Reading an antibody interface with a tetratricopeptide repeat protein

A tyrosine sits on a helix near the end of the target, a tetratricopeptide repeat protein from Orientia tsutsugamushi, and both chains of an antibody Fv lean against it. The structures and outcomes described here are all computed predictions, and none has been verified by measurement.

The target sequence, which may be one domain of the protein, is: MLANKYFSKGNSFFQLRKYQKAIKNFDIAIKYQPDDAEAYFNKGIALKELGQHQEAIRNFGTAYSIQTR

The starting antibody is: VH: QVQLVESGGGVVRPGRSLRLSCAASGFTFSDYLMNWVRQAPGKGLEWVAYIRPDGSTKYYRDSVKGRFTISRDDSKNTLYLQMNSLRTEDTAVYYCARAEVLEEPGVYFSHPMDVWGLGTTVTVSS VL: DIVMTQSPLSLSVTPGEPASISCRSSQSVQRGNFMNFLDWYLQKPGHSPQLLIYLAFLRASGVPDRFSGSGSGTEYTLKISRVEAEDVGVYYCMQRFREPYTFGQGTKLEIK

Here is the predicted structure of the unmutated complex.
């Protein structure tokens, strides 16, 4: 599935500390599967590593909200 | 500079009351969930209560419920703990601590307690 | 209430050596498959507590990368890869999965 492909690429870039590329791929994964809580969570972690704390919090909140539906 | 400063501690006899204050500065107080956490002499940390940014959603540990009231005044950037019917087991250092939250329709998420005050000491003894 | 149990309660470490602290919860503090509502705090002697790790493994701002957290469900671990003198203090795990929030008993770390 395309969502899983881009999620896996996002994780690979994250492992390489290429956080901007990780976010790009997580955003593509989210586009294909908008209720993928883990993609939002991992995007939040990448944003935190870039120092974008407010955006990280929003993504953590979205992941939490999806999981409580 | 983000800062939390507690005050209002003191030495009182059992059954009396104290009101603790926590003055906040350097951040938007109204965006934060606020906690009280206490530490009895030589003991570990114990969560006491929190109050959400809405000022009305509050939770307490059972041992203080009905005796303690947490409140906040966002216009004064101040958190309060009204402690009534004090007992010797309430003797502790009381810390306030903030937690950033995202509160939107259908979404509620809190960060951990990232900034703590210096503490104020409450001693309840006969 | 969710009971948090730390082990060891005391630990003495030679500088430069690793340290490991365990925290077990009486019930899961995990929501879904990956969000673990378990935080770690350090209280240095004479100081207020400070946040080290949140959501089981995320380092708080300014925390050195020699600190790491792991775990899921009911079992969590804080590791210090190389202990330094400034790491002395009492370490607490805390759950914020369900009110009332609860701390472990604390683990005192000393330098030998």
């Amino acid at each position: 599935m395309l969502a899983n492909k881009y999620f896996s690429k996002g994780n690979s870039f994250f492992q390489l500390r290429k956080y901007q590329k990780a976010i790009k791929n997580f955003d593509i994964a989210i586009k294909y599967q908008p209720d993928d809580a883990e993609a939002y969570f991992n995007k939040g972690i990448a944003l935190k590593e870039l120092g974008q704390h407010q955006e990280a919090i929003r993504n953590f909140g979205t992941a939490y909200s999806i999981q409580t539906r | 500079q983000v800062q939390l400063v507690e005050s209002g501690g003191g030495v009182v006899r059992p059954g009396r009351s104290l009101r603790l204050s926590c003055a906040a500065s350097g951040f938007t107080f109204s965006d934060y969930l606020m906690n009280w956490v206490r530490q009895a002499p030589g003991k570990g940390l114990e969560w006491v209560a929190y109050i959400r940014p809405d000022g009305s959603t509050k939770y307490y540990r059972d041992s203080v419920k009905g005796r303690f009231t947490i409140s906040r005044d966002d216009s004064k950037n101040t958190l309060y703990l009204q402690m009534n019917s004090l007992r010797t087991e309430d003797t502790a250092v009381y810390y306030c601590a903030r937690a950033e939250v995202l509160e939107e329709p259908g979404v509620y998420f809190s960060h951990p307690m990232d900034v703590w005050g210096l503490g104020t000491t409450v001693t309840v003894s006969s | 209430d969710i009971v948090m149990t730390q082990s060891p309660l005391s630990l003495s470490v030679t500088p430069g050596e690793p340290a490991s602290i365990s925290c077990r919860s009486s019930q899961s503090v995990q929501r879904g498959n990956f969000m673990n509502f378990l935080d770690w705090y350090l209280q240095k002697p004479g100081h207020s507590p400070q946040l080290l790790i949140y959501l089981a493994f995320l380092r708080a701002s300014g925390v050195p990368d020699r600190f790491s957290g792991s775990g899921s469900g009911t079992e969590y671990t804080l590791k210090i890869s190389r202990v330094e003198a400034e790491d002395v203090g009492v370490y607490y795990c805390m759950q914020r999965f369900r009110e009332p929030y609860t701390f472990g008993q604390g683990t005192k770390l000393e330098i030998k």

Antibody residues are marked HC for heavy chain or LC for light chain, and are numbered sequentially along each chain. Unmarked residues belong to the target. The tyrosine is Y64, part of a helical surface that also presents the hydrophobic side chains of F41, I45, I57 and F60. Each variant is made from, and compared with, the best design so far, which at first is the starting antibody.

Problem: Assess whether the LC F34S variant is predicted to gain or lose affinity for the target.

Solution: It is predicted to lose affinity. LC F34, in the CDR-L1 loop, rests against A37, E38, F41 and Q67. With serine there, no reliable binding pose emerges. A small polar side chain probably cannot cover the surface that the ring spans.

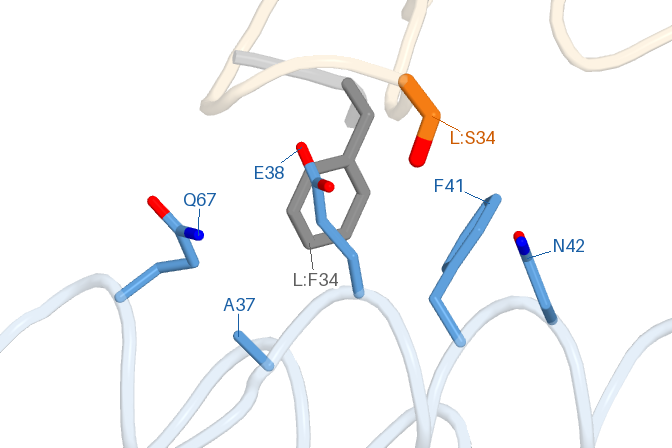
LC F34S is shown with the old side chain in grey, the new one in orange, and target residues A37, E38, F41, N42 and Q67 in blue. The close-ups each come from a single predicted structure, whose polar contacts are dashed; a bond that most other predictions lack is treated as absent in the text.

Problem: Is LC F34V predicted to favour binding or disfavour it?

Solution: It is predicted to disfavour it. Valine keeps the position hydrophobic, yet the antibody again cannot be placed with confidence. This suggests that reaching both F41 and Q67 takes size or flatness as well as a nonpolar surface. LC F34 stays.

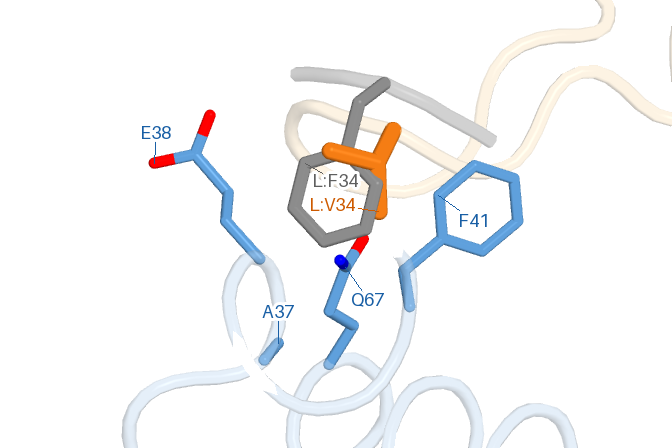
LC F34V is shown beside target residues A37, E38, F41 and Q67.

Problem: Is the LC Y54V + LC L55N variant expected to be a stronger binder?

Solution: No, it is expected to be weaker. The framework residue LC Y54 lies against K48, and LC L55 in CDR-L2 meets F41. The variant's pose is uncertain. Both substitutions remove nonpolar surface, so either could be responsible, and neither is kept.

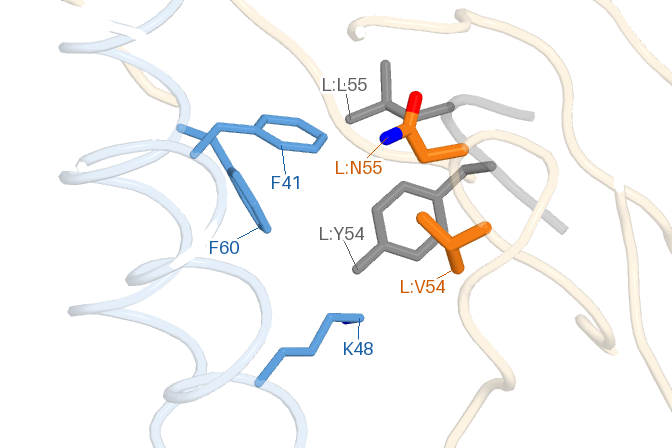
LC Y54V + LC L55N is shown with target residues F41, K48 and F60.

Problem: Assess whether the HC G106S + HC F109T variant is expected to gain or lose affinity.

Solution: It is expected to lose affinity. In CDR-H3, HC G106 only grazes S65, whereas HC F109 presses on F60, G61 and Y64. The variant has no dependable pose. Losing the ring is a plausible cause, although replacing a glycine can also restrict a loop's shape.

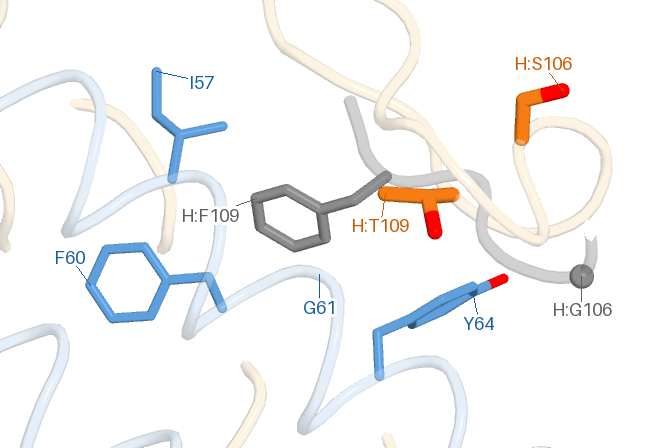
HC G106S + HC F109T is shown with target residues I57, F60, G61 and Y64.

Problem: Is LC F57I expected to favour binding or disfavour it?

Solution: Neither, it seems, as predicted binding holds. LC F57 in CDR-L2 covers F41 and I45, while isoleucine merely brushes I45. Elsewhere HC V107 gains contact with Y64, which may offset the loss. With no clear advantage, the substitution is left behind.

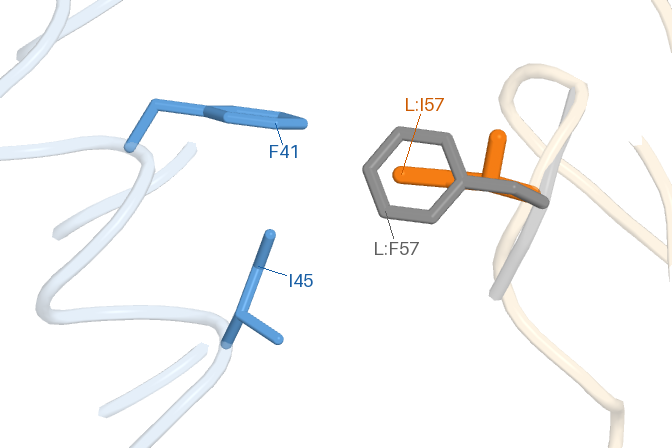
LC F57I is shown beside target residues F41 and I45.

Problem: Is the LC L58E variant predicted to bind more strongly?

Solution: No, it is predicted to bind more weakly. LC L58 in CDR-L2 nestles against I45 and F60. The glutamate variant cannot be positioned reliably, perhaps because burying a charge against hydrophobic side chains is costly.

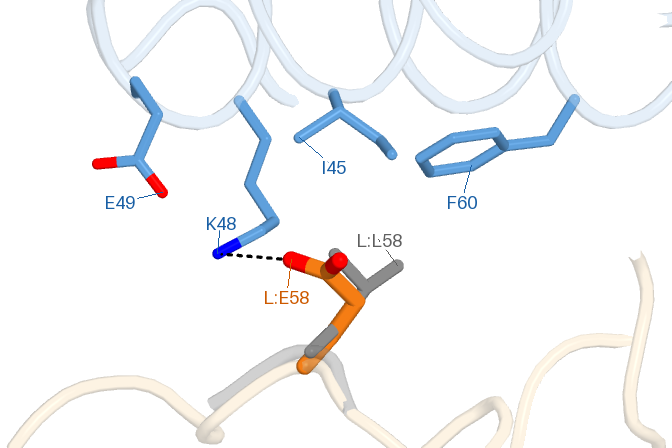
LC L58E is shown with target residues I45, K48, E49 and F60.

Problem: Assess whether the HC F109T + LC L55I variant is predicted to gain or lose affinity.

Solution: It is predicted to lose affinity. The ring against F60, G61 and Y64 goes, the leucine against F41 changes shape, and the pose becomes uncertain. Both variants carrying HC F109T fare poorly, which casts suspicion on it, though neither tests it alone.

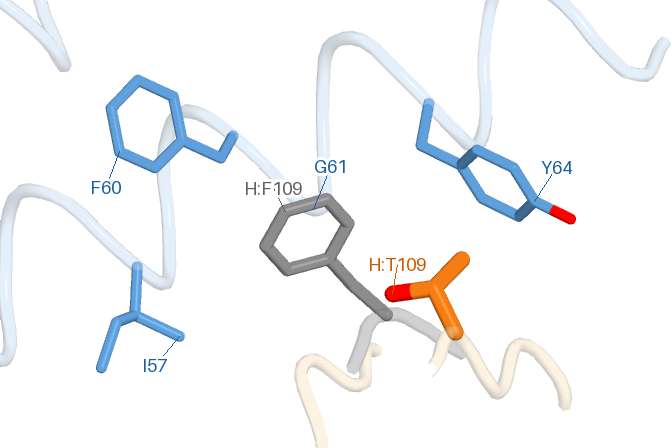
HC F109T is shown near target residues I57, F60, G61 and Y64, with the variant overlaid on the earlier design's pose.

Problem: Does LC M35N favour or disfavour predicted binding?

Solution: The prediction is that it disfavours binding. LC M35 in CDR-L1 reaches among F41, A63, Y64 and Q67. Asparagine yields no trustworthy pose, and its short polar amide is probably a poor match for this largely nonpolar patch.

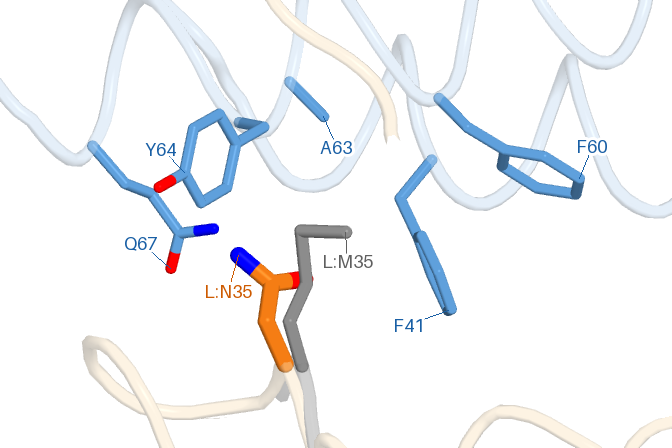
LC M35N is overlaid on the earlier design's pose among target residues F41, F60, A63, Y64 and Q67.

Problem: Is the LC M35K variant modelled as a stronger binder?

Solution: No, it is modelled as a weaker one. Lysine is long and flexible like methionine, but this variant also lacks a settled pose. Length seems insufficient when it brings a charge toward F41, A63 and Y64.

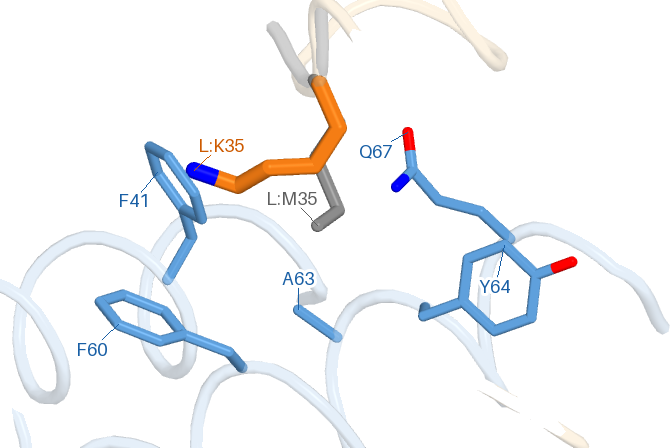
LC M35K is overlaid on the earlier design's pose among target residues F41, F60, A63, Y64 and Q67.

Problem: Assess whether the HC V107W + LC L55K variant is expected to gain or lose affinity.

Solution: It is expected to lose affinity. HC V107 in CDR-H3 sits against G61 and S65, and LC L55 against F41. The new contacts are too uncertain to read. Tryptophan might crowd the helix, or lysine might sit badly beside F41. The starting antibody remains the best design so far.

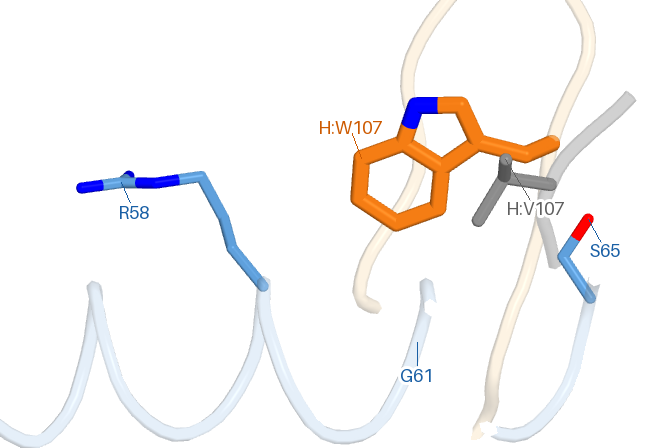
HC V107W is shown near target residues R58, G61 and S65, with the variant overlaid on the earlier design's pose.

Problem: Is HC H111M predicted to favour binding or disfavour it?

Solution: It is predicted to favour it greatly. Histidine and methionine at this CDR-H3 position both touch I57, so the contacts alone do not explain the gain. A flexible nonpolar chain may fit against isoleucine better than a polar ring does. This variant becomes the best design so far.

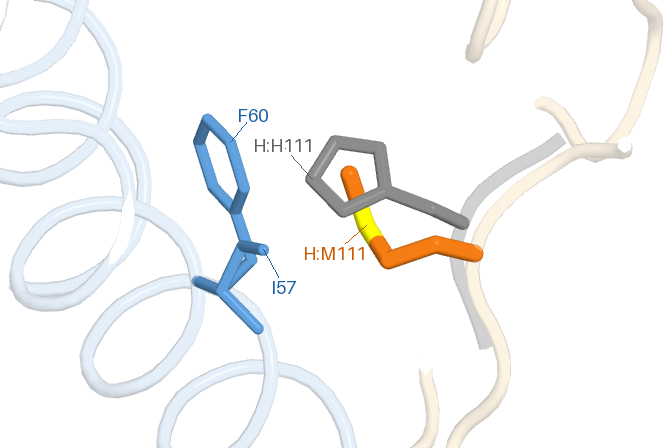
HC H111M is shown beside target residues I57 and F60.

Problem: Is the LC M35I variant expected to be a stronger binder?

Solution: No, it is expected to be far weaker. Isoleucine keeps methionine's contacts with F41, A63 and Y64 but loses Q67. That difference may matter less than shape, since isoleucine branches close to the backbone. Together with the asparagine and lysine variants, this suggests a need for a side chain that is both nonpolar and slender. LC M35 stays.

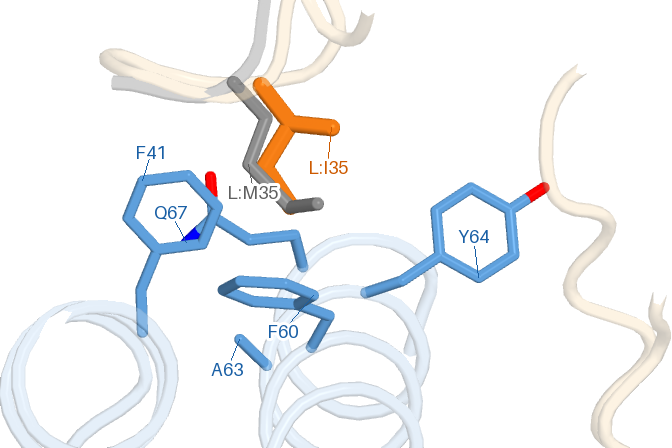
LC M35I is shown among target residues F41, F60, A63, Y64 and Q67.

Problem: Assess whether the HC L102Y + LC F34W variant is predicted to gain or lose affinity.

Solution: It is predicted to lose a great deal. In CDR-H3, HC Y102 meets R58 and G61, as the leucine does. LC W34 keeps the phenylalanine's partners and adds A63, while LC M35 loses A63 and Q67. The larger ring may be displacing its neighbour, but the pair does not isolate that effect. Neither substitution is carried forward from this variant.

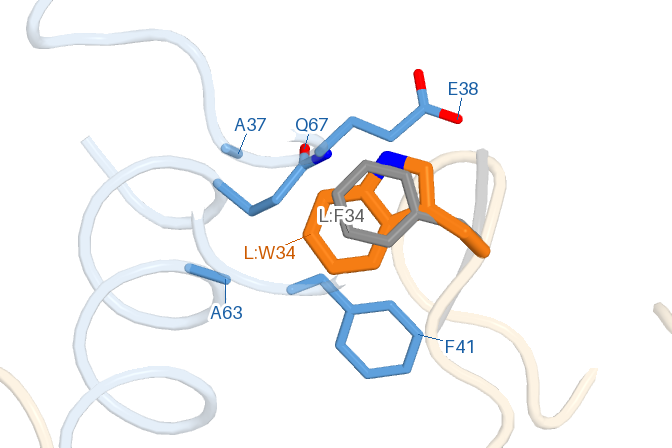
LC F34W is shown with target residues A37, E38, F41, A63 and Q67.

Problem: Is LC F37L expected to favour binding or disfavour it?

Solution: It is expected to disfavour it. LC F37 in CDR-L1 rests against Y64, which leucine scarcely reaches. The loss of packing between two aromatic side chains probably accounts for the decline.

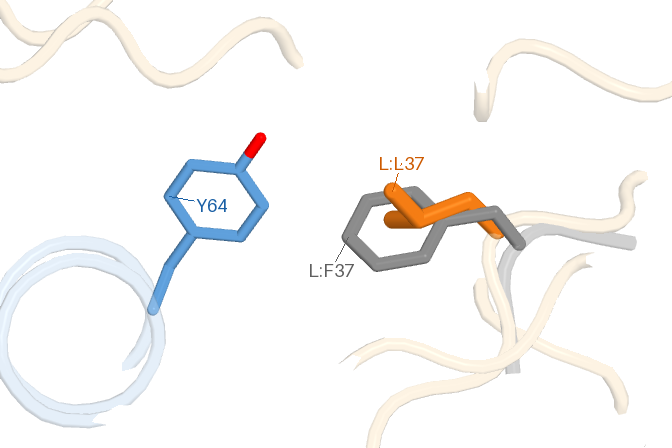
LC F37L is shown beside target residue Y64.

Problem: Is the HC V107Y variant predicted to be a stronger binder?

Solution: No, it is predicted to bind about as well. In the best design so far, HC V107 touches Y64 and S65. Tyrosine keeps both and adds G61, but HC L102 loses its own contact with G61. The exchange appears roughly even, and the valine stays.

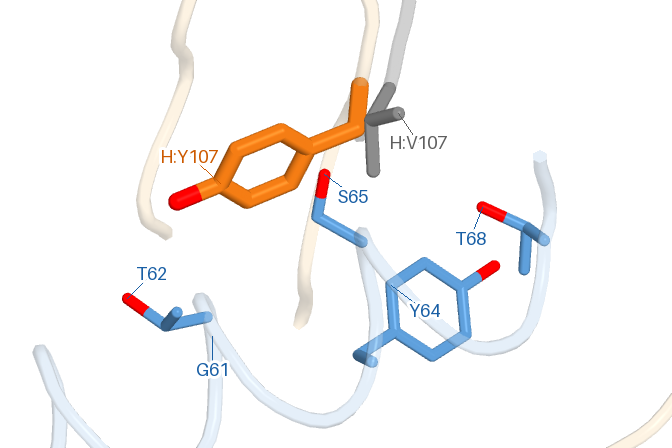
HC V107Y is shown with target residues G61, T62, Y64, S65 and T68.

Problem: Assess whether the LC F37I variant is expected to gain or lose affinity.

Solution: It is expected to lose affinity. Isoleucine still lies against Y64, and LC R31 gains a hydrogen bond to that tyrosine, while LC M35 loses Q67. Since leucine and isoleucine both fall short, Y64 seems to prefer an aromatic partner here. LC F37 is retained.

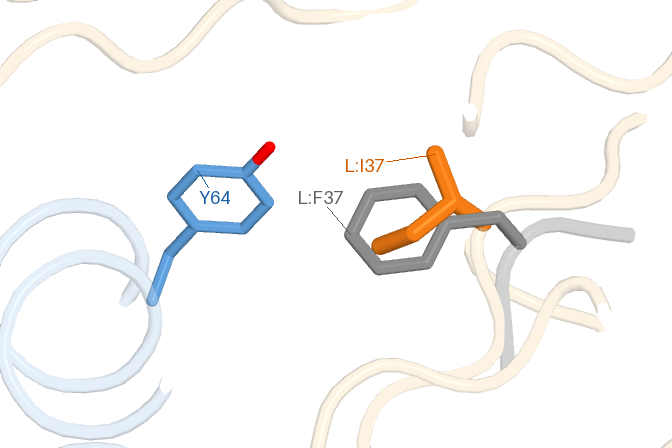
LC F37I is shown beside target residue Y64.

Problem: Is HC L102Y + LC R59Q predicted to favour binding or disfavour it?

Solution: It is predicted to favour it. HC Y102 keeps the contacts with R58 and G61, LC Q59 in CDR-L2 keeps the backbone hydrogen bond to K48, and HC M111 now reaches F60. Tyrosine may offer R58 a broader surface, and glutamine may ease charge repulsion near K48, but the credit cannot be divided. Both enter the best design so far. The result also points to LC F34W as the likelier liability in the earlier pairing with HC L102Y.

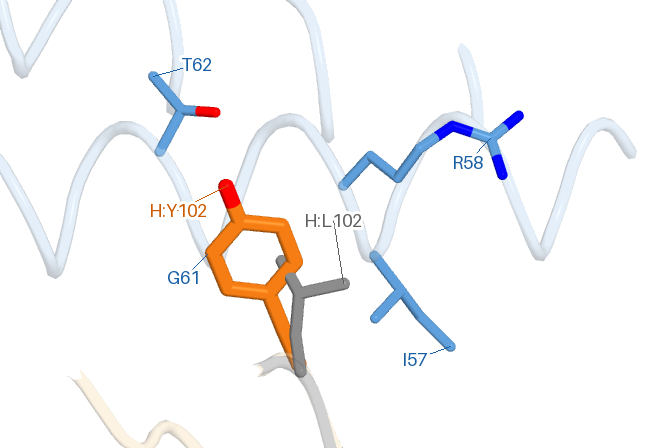
HC L102Y is shown with target residues I57, R58, G61 and T62.

Problem: Is the LC R31L variant expected to be a stronger binder?

Solution: Yes, it is expected to be stronger. LC R31 in CDR-L1 leans on Y64, whereas leucine also lies against Q67 and T68. LC M35 gives up Q67, so that contact seems dispensable. Broader nonpolar packing along the end of the helix probably explains the gain, and the substitution is kept.

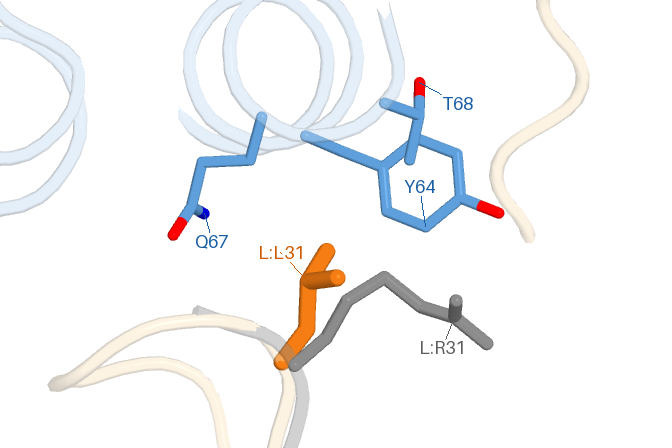
LC R31L is shown with target residues Y64, Q67 and T68.

The best design overall carries HC L102Y + HC H111M + LC R31L + LC R59Q. It is predicted to bind far better than the starting antibody, and its interface is modelled with confidence.

Its sequence is: VH: QVQLVESGGGVVRPGRSLRLSCAASGFTFSDYLMNWVRQAPGKGLEWVAYIRPDGSTKYYRDSVKGRFTISRDDSKNTLYLQMNSLRTEDTAVYYCARAEVYEEPGVYFSMPMDVWGLGTTVTVSS VL: DIVMTQSPLSLSVTPGEPASISCRSSQSVQLGNFMNFLDWYLQKPGHSPQLLIYLAFLQASGVPDRFSGSGSGTEYTLKISRVEAEDVGVYYCMQRFREPYTFGQGTKLEIK

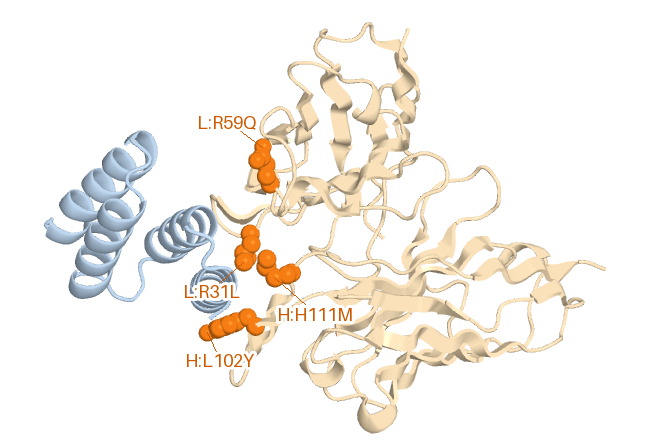
The whole final complex is shown with the target in pale blue, the antibody in pale orange, and the side chains that differ from the start as orange spheres.

Against this target, the predictions favour a largely nonpolar surface fitted around Y64 and F41. CDR-L1 supplies much of it, with leucine at LC 31, phenylalanines at LC 34 and LC 37, and an unbranched methionine at LC 35. In CDR-L2, they favour keeping the hydrophobic LC L58 against I45 and F60. The hydrogen bond from LC 59 to K48 involves the backbone and survives the change to a neutral glutamine.

In CDR-H3, the clearest predicted preference is for methionine over histidine at HC 111, facing I57. The ring of HC F109 over F60, G61 and Y64 appears worth keeping, and tyrosine suits HC 102 beside R58, although the evidence for both comes from paired substitutions. The same caution applies to keeping LC Y54 and LC L55. HC E100 forms hydrogen bonds to H53 and Q54 in the final model, but no variant tests it. There is some latitude at HC 107, which accepts tyrosine, and at LC 57, which accepts isoleucine.

The predictions argue against putting polar or charged side chains at LC 35, a negative charge at LC 58, or smaller side chains in place of the CDR-L1 rings, and probably against tryptophan at LC 34. Even hydrophobic replacements reduce predicted affinity at LC 34, LC 35 and LC 37, so the favoured side chains match this surface in shape as well as in chemistry.